A phenylalanine lies exposed on a β-strand of the target, an HMA domain-containing protein from Actinomycetes, at a site flanked by two arginine-bearing loops. A helical minibinder of 79 residues covers it, mainly with helices 3 and 4. All structures and binding outcomes here are computed predictions, not measurements.

Target sequence: MPLLTVQLPPGATLNDALRALHLTPSDVDTGYGLVAVDPTRGTYALRVDEPVAERVAAAAGVTVFADPRIEQANGDSCG

Starting binder: SLLDELREAFANNGVPISEKILEKIRNIVEGAKSPDEAAQKALSLLKKELGDSEELYKLYLEAALIVVTYWIYYKRRHQ

Co-folded model of the target and the binder:
């Protein structure tokens, strides 16, 4: 499940993010939830299904990141 | 060790990170009480250590997302 960041007002909740992106709880990893990565810039993160990430990738203020590979097979990387 | 696991997480995801910064991230993961705390402290650390650069901001977000994703996985594995 890819991660994405969205721009939201301070104090945003998961429901605010879902409404902004026109998503439902079933489209996201609710165990991950909404993470306030940089609330001073209004940057919040959530983890979504891959088709959802593709659908919203063009939305303003949305940036998509690959799902971090933790204890998984190595992928190609520039690191 | 936690440090070794973090080193691999960043390498597997193609985010180059110095050993000095990895040690500080290890401390953040051990001390954070929430995913928000883990992500915000990681982002703040990167801005402090590498400079608050708009050109590097997406990289800082990617690194913070690796940290918080690992934190969630680590806490589930250890309680």
């Amino acid at each position: 499940m890819p991660l994405l960041t969205v721009q939201l007002p301070p104090g945003a909740t998961l429901n605010d993010a879902l409404r902004a992106l026109h998503l439902t709880p079933s489209d996201v990893d609710t165990g991950y939830g909404l993470v306030a990565v940089d609330p001073t810039r209004g940057t919040y993160a959530l983890r979504v299904d891959e088709p959802v990430a593709e659908r919203v990738a063009a939305a303003a203020g949305v940036t998509v990141f690959a799902d971090p590979r933790i204890e998984q097979a190595n992928g190609d990387s520039c690191g | 060790s936690l440090l070794d696991e973090l080193r691999e997480a960043f390498a597997n995801n193609g985010v180059p990170i110095s050993e000095k910064i990895l040690e500080k991230i290890r401390n953040i993961v051990e001390g954070a009480k929430s995913p928000d705390e883990a992500a915000q402290k990681a982002l703040s650390l990167l801005k402090k250590e590498l400079g608050d650069s708009e050109e590097l901001y997406k990289l800082y977000l990617e690194a913070a997302l690796i940290v918080v994703t690992y934190w969630i996985y680590y806490k589930r594995r250890h309680q």

That phenylalanine, target Phe65, lies against binder Lys58, Leu61, Glu62 and Leu65. Mutations are always in the binder, and each mutant is built on and compared with the baseline, the best design so far.

## Mutant 1

For G14N, D36M and Y57T, the predicted verdict is a loss. Binder Met36 touches target Val35 and Ala36 but lacks the aspartate's hydrogen bond to the Ala36 backbone. Binder Thr57 gives up the tyrosine's contacts with target Asp38 and Arg41. Either loss could matter, while position 14 stays off the interface.

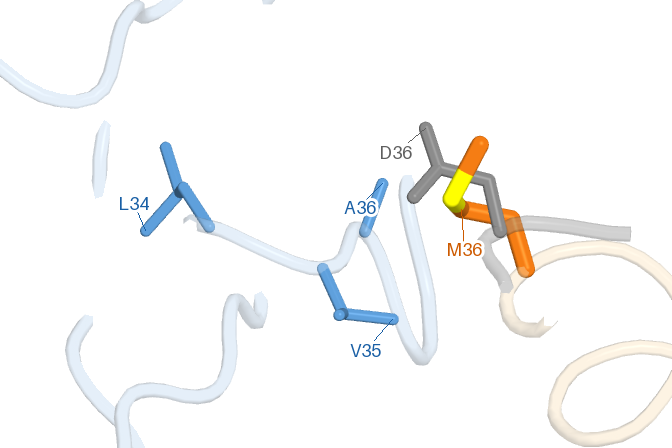
D36M beside target Leu34, Val35 and Ala36, with the old side chain gray, the new one orange and target residues blue. These views use one predicted model apiece and draw its polar contacts as dashes; the text follows the consensus of the predictions, so the two can differ.

## Mutant 2

Together, Y57R, A64V and T69S enhance predicted affinity. Binder Arg57 turns a hydrogen bond with target Asp38 into a salt bridge and also bonds to target Thr43, perhaps outweighing repulsion from target Arg41. Binder Val64 rests against target Val37, which alanine only grazes, and binder Ser69 keeps target Pro68 but releases Ile70. The three share the credit and enter the baseline.

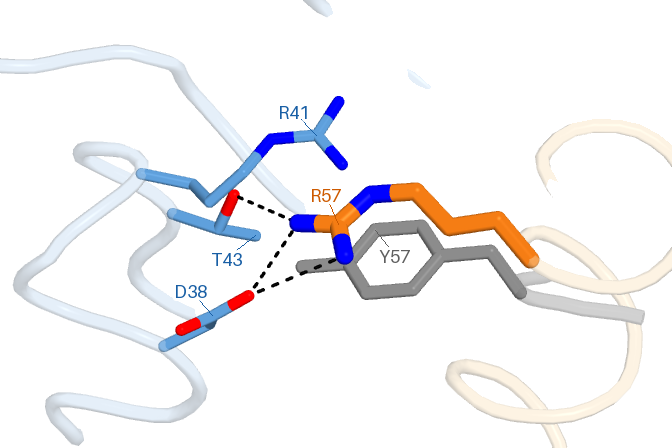
Y57R with target Asp38, Arg41 and Thr43.

## Mutant 3

With D36L, K47R and I72L, predicted affinity is sharply down. Binder Arg47 retains the salt bridge to target Asp38, and binder Leu72 still meets target Tyr32. However, the leucine side chain at 36 cannot hydrogen-bond to the backbone of target Ala36, and binder Gln40 loses its bond there too, possibly loosening helix 3.

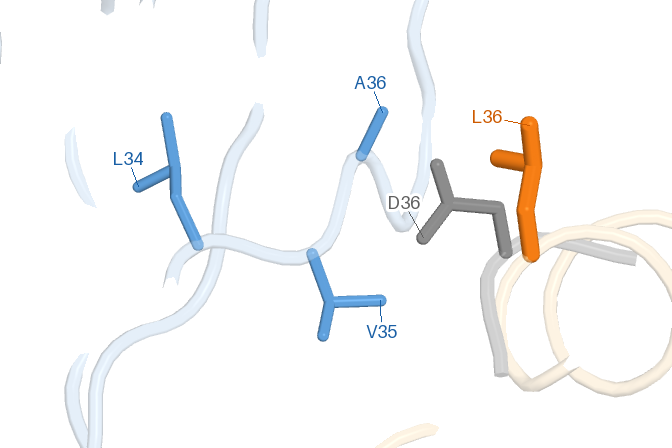
D36L beside target Leu34, Val35 and Ala36.

## Mutant 4

The expected effect of D36N, Q40E and I72V on affinity is strongly detrimental. Binder Asn36 preserves the bond to target Ala36, but binder Glu40, lacking glutamine's amide donor, leaves both Ala36 and Pro39. The shorter binder Val72 no longer holds target Tyr32. Both losses are plausible causes.

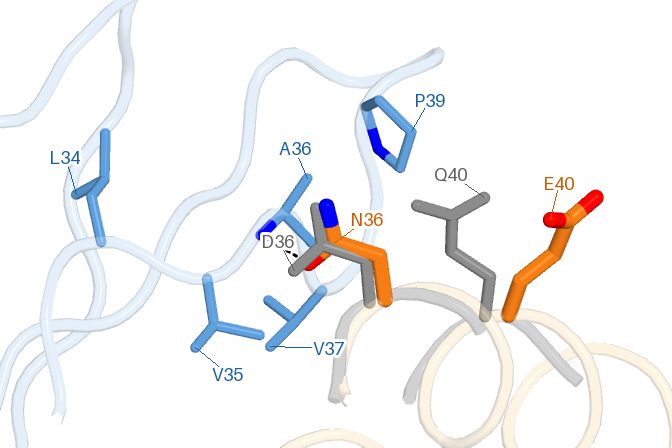
D36N and Q40E with target Val35, Ala36, Val37 and Pro39.

## Mutant 5

In the Q40R, R57Y and S69T mutant, modelled recognition of the target is poorer. Binder Arg40 loses target Ala36 and Pro39, and binder Tyr57 offers target Asp38 a hydrogen bond in place of a charge pair. Binder Thr69 still touches target Pro68, making the other two mutations likelier causes.

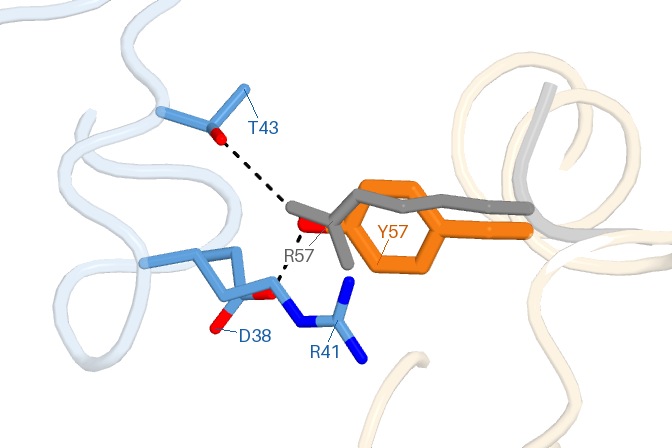
R57Y with target Asp38, Arg41 and Thr43.

## Mutant 6

For P35H and L61M, the computed verdict is a large loss. Binder His35 touches target Val35, as proline does. Binder Met61 keeps target Phe65 but trades Thr43 for Val37 and Asp38. Binder Glu5 and Asp36 also lose hydrogen bonds to the target backbone, suggesting a disturbance beyond the mutated positions.

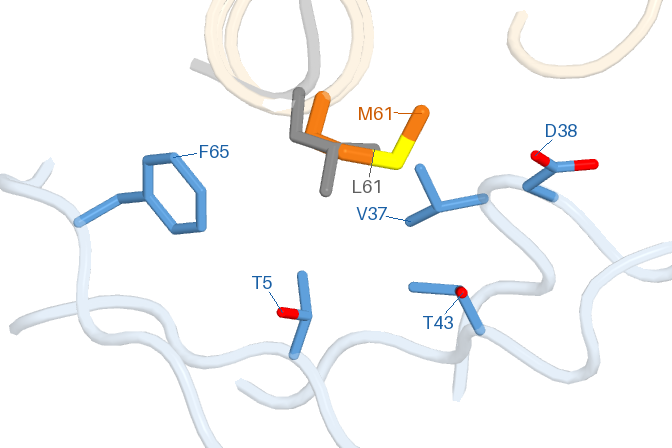
L61M among target Thr5, Val37, Asp38, Thr43 and Phe65.

## Mutant 7

The E62Q and Y73A mutations enhance predicted affinity, and both join the baseline. Binder Gln62 maintains contact with target Phe65, where a neutral amide may suit the ring better than a charge. Binder Ala73 gives up most of the tyrosine's contact with target Ile70. Elsewhere, binder Ser1 and Tyr70 gain hydrogen bonds to target Glu71 and Arg69, respectively, while binder Glu5 loses its bond to the Arg69 backbone. Neither mutation can be credited alone.

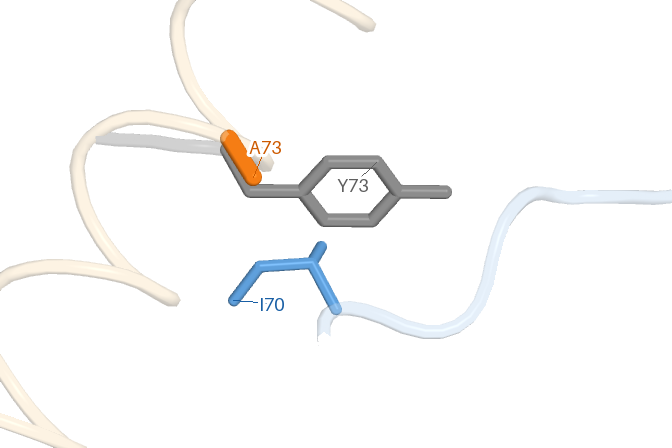
Y73A beside target Ile70.

## Mutant 8

With R57Y and S69D, computed affinity falls steeply. Binder Asp69 gains salt bridges to target Arg47 and Arg69, but position 57 loses its bridge to target Asp38. The hydrogen bonds from binder Ser1 and Tyr70 also disappear, and binder Ile66 leaves target Pro68. The new charge pairs apparently cannot compensate.

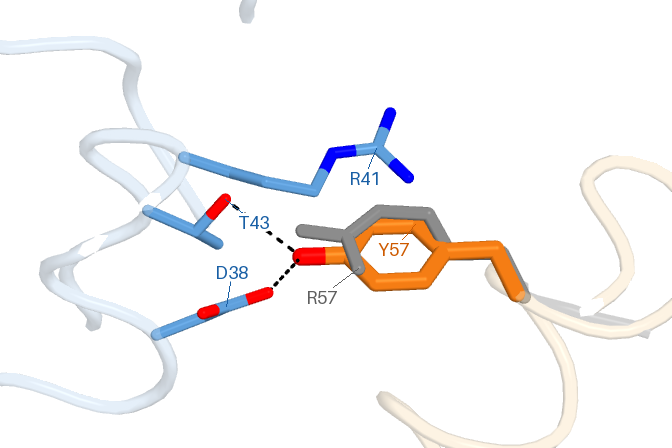
R57Y beside target Asp38, Arg41 and Thr43.

## Mutant 9

The predicted effect of L43A and V68E is severely detrimental. No reliable binding arrangement emerges, so only the old contacts offer clues. Binder Val68 sits against target Tyr32 and Val35, where glutamate would probably bury an unpaired charge. Shortening binder Leu43 would also remove its packing against target Asp38.

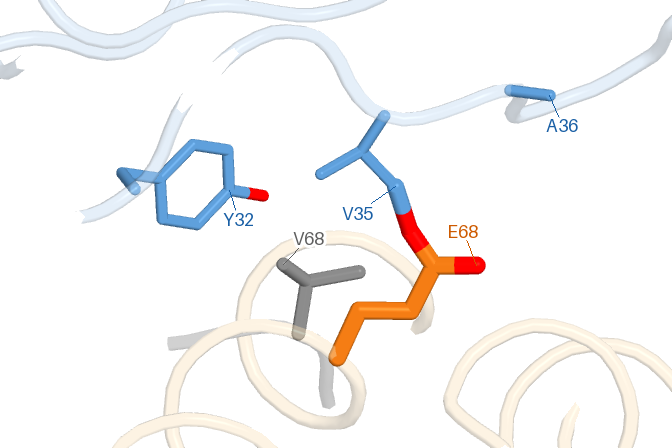
V68E with target Tyr32, Val35 and Ala36.

## Mutant 10

In the R57Y, Q62E and H78N mutant, predicted recognition is poorer. Binder Tyr57 cannot form the salt bridge to target Asp38, and binder Glu62 returns a charge beside target Phe65. Binder Val64 also parts from target Val37. Position 78 makes no lasting contact with either side chain.

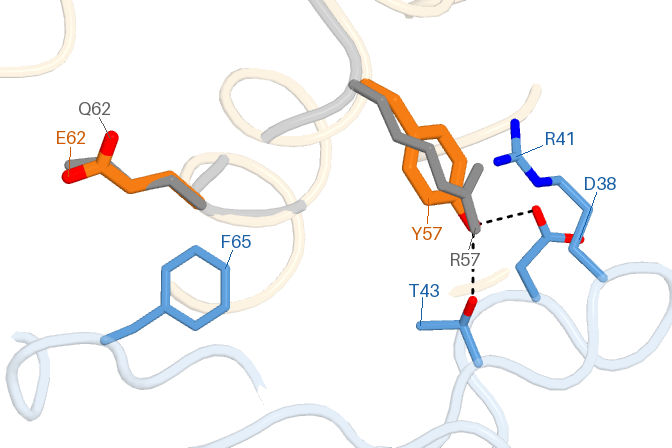
R57Y and Q62E with target Asp38, Arg41, Thr43 and Phe65.

## Mutant 11

For R57I, L61Y and Q62R, the modelled verdict is a heavy loss. Binder Ile57 only brushes target Asp38 and Arg41. Binder Tyr61 picks up hydrogen bonds to target Asp38 and Thr43, but positions 61 and 62 both leave target Phe65. These bonds seem a poor exchange for a salt bridge and packing on the ring.

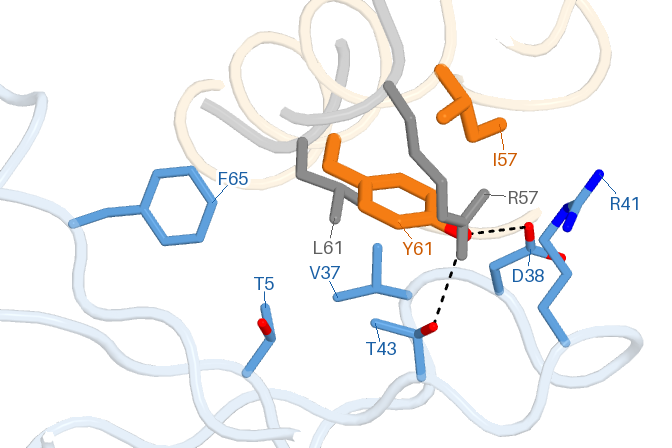
L61Y and R57I among target Val37, Asp38, Arg41, Thr43 and Phe65.

## Mutant 12

The E8A and E54W mutations reduce predicted affinity. Each removes a salt bridge, from binder Glu8 to target Arg69 and from binder Glu54 to target Arg41. Tryptophan still lies against Arg41 but cannot offset its charge, which may matter with binder Lys47 and Arg57 close by.

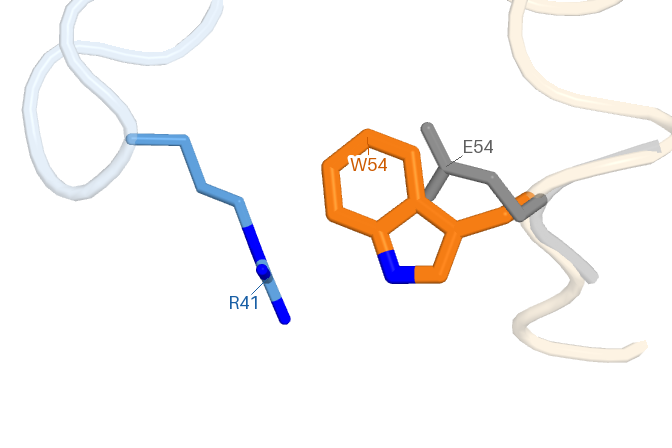
E54W beside target Arg41.

## Mutant 13

With R57Y and Q62E, expected affinity is down. As in mutant 10, the salt bridge from position 57 to target Asp38 becomes a hydrogen bond, and binder Ser1 and Tyr70 lose their bonds. H78N is therefore unnecessary for the decline, although these two mutations remain unseparated.

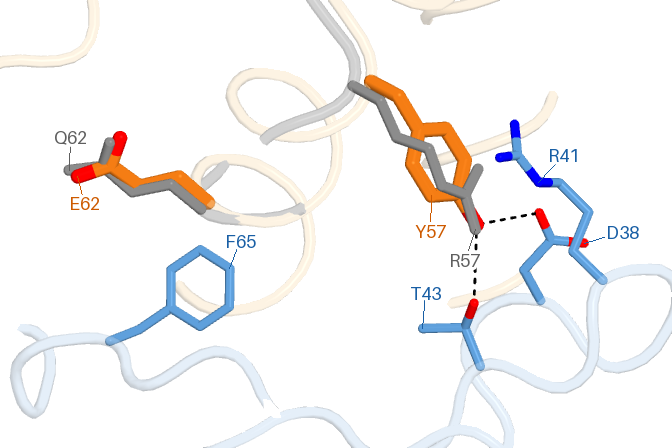
R57Y and Q62E beside target Asp38, Arg41, Thr43 and Phe65.

## Mutant 14

The computed effect of E5T and Y70D on affinity is detrimental. Binder Thr5 forfeits the glutamate's salt bridge to target Arg69. Binder Asp70 still touches target Ile70 but loses the tyrosine's packing and backbone hydrogen bond at Arg69, probably for lack of reach.

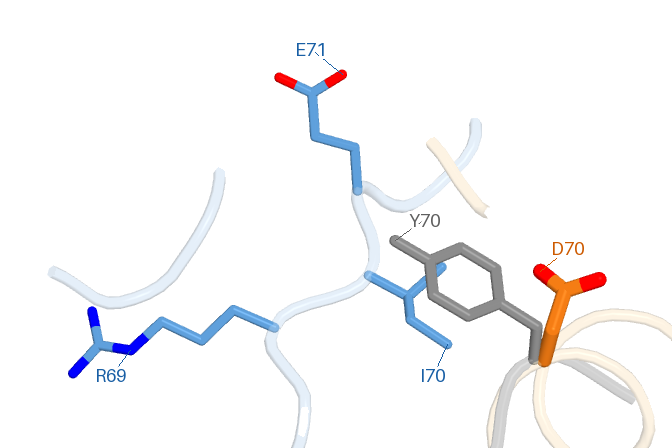
Y70D with target Arg69, Ile70 and Glu71.

## Mutant 15

In the E8R, D36S and V64A mutant, predicted recognition is about the same, and the baseline stands. Binder Ser36 preserves the hydrogen bond to target Ala36. Position 8 loses its salt bridge to target Arg69 and binder Ala64 scarcely reaches target Val37, so those contacts appear dispensable, unless binder Gln40 compensates by settling against Val37.

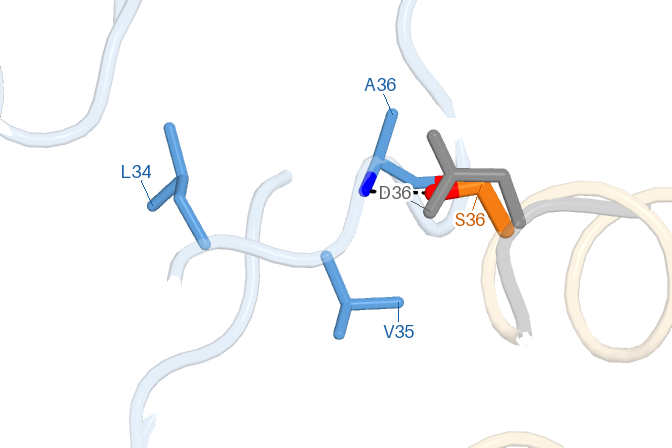
D36S beside target Leu34, Val35 and Ala36.

## Mutant 16

For Q40R, R57Y and S69T, the predicted verdict on this baseline is a large loss. Binder Arg40 keeps target Pro39 but not the bond to Ala36, and binder Tyr57 lacks the salt bridge to target Asp38, although binder Thr69 adds contact with target Ile70. The drop exceeds that of mutant 5, perhaps because the newer bonds from binder Ser1 and Tyr70 are also lost.

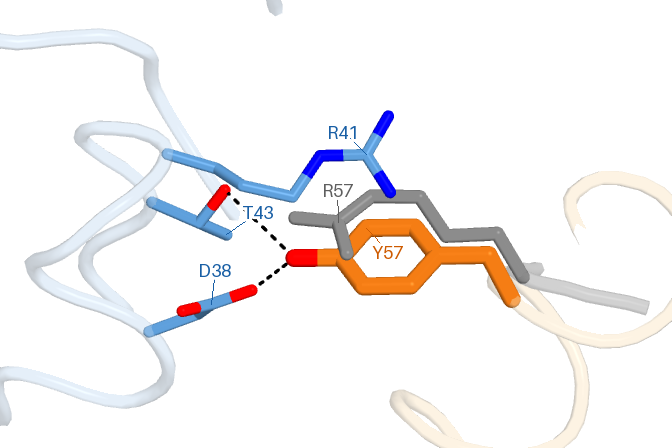
R57Y with target Asp38, Arg41 and Thr43.

## What the predictions favor

The best design is mutant 7, which carries Y57R, E62Q, A64V, T69S and Y73A and is predicted to bind far better than the start.

Final binder: SLLDELREAFANNGVPISEKILEKIRNIVEGAKSPDEAAQKALSLLKKELGDSEELRKLYLQAVLIVVSYWIAYKRRHQ

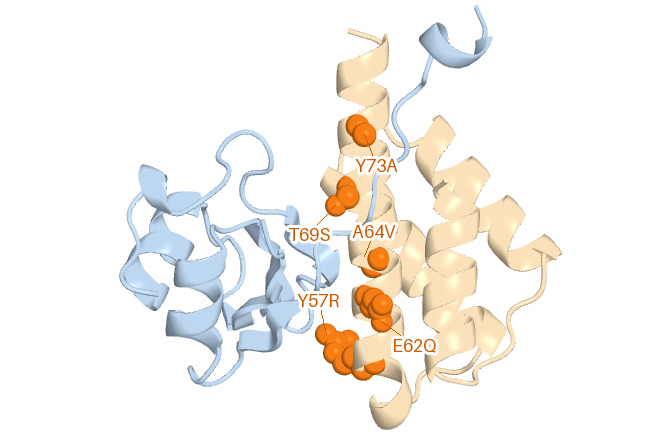
The final complex, with the target pale blue, the binder pale orange and side chains that differ from the start as orange spheres.

The predictions favor a nonpolar center, although grouped mutations make each positional preference an inference. Binder Leu61 and Leu65, alongside neutral Gln62, cover target Phe65, while binder Val68 and Ile72 meet target Tyr32.

Around this center they favor matched polar groups. Binder Arg57 and Lys47 pair with target Asp38, binder Glu54 with target Arg41, and binder Glu5 and Tyr70 with target Arg69. The backbone of target Ala36 is best served by glutamine at binder position 40 and a small polar residue, aspartate or serine, at 36. Small side chains suffice at binder positions 69 and 73, and positions 8 and 64 appear tolerant.

The changes to avoid in the binder, each seen only in mutants predicted to bind worse, are a hydrophobic residue at 36, a charge at 40 or 68, methionine or tyrosine at 61, and replacement of Arg57.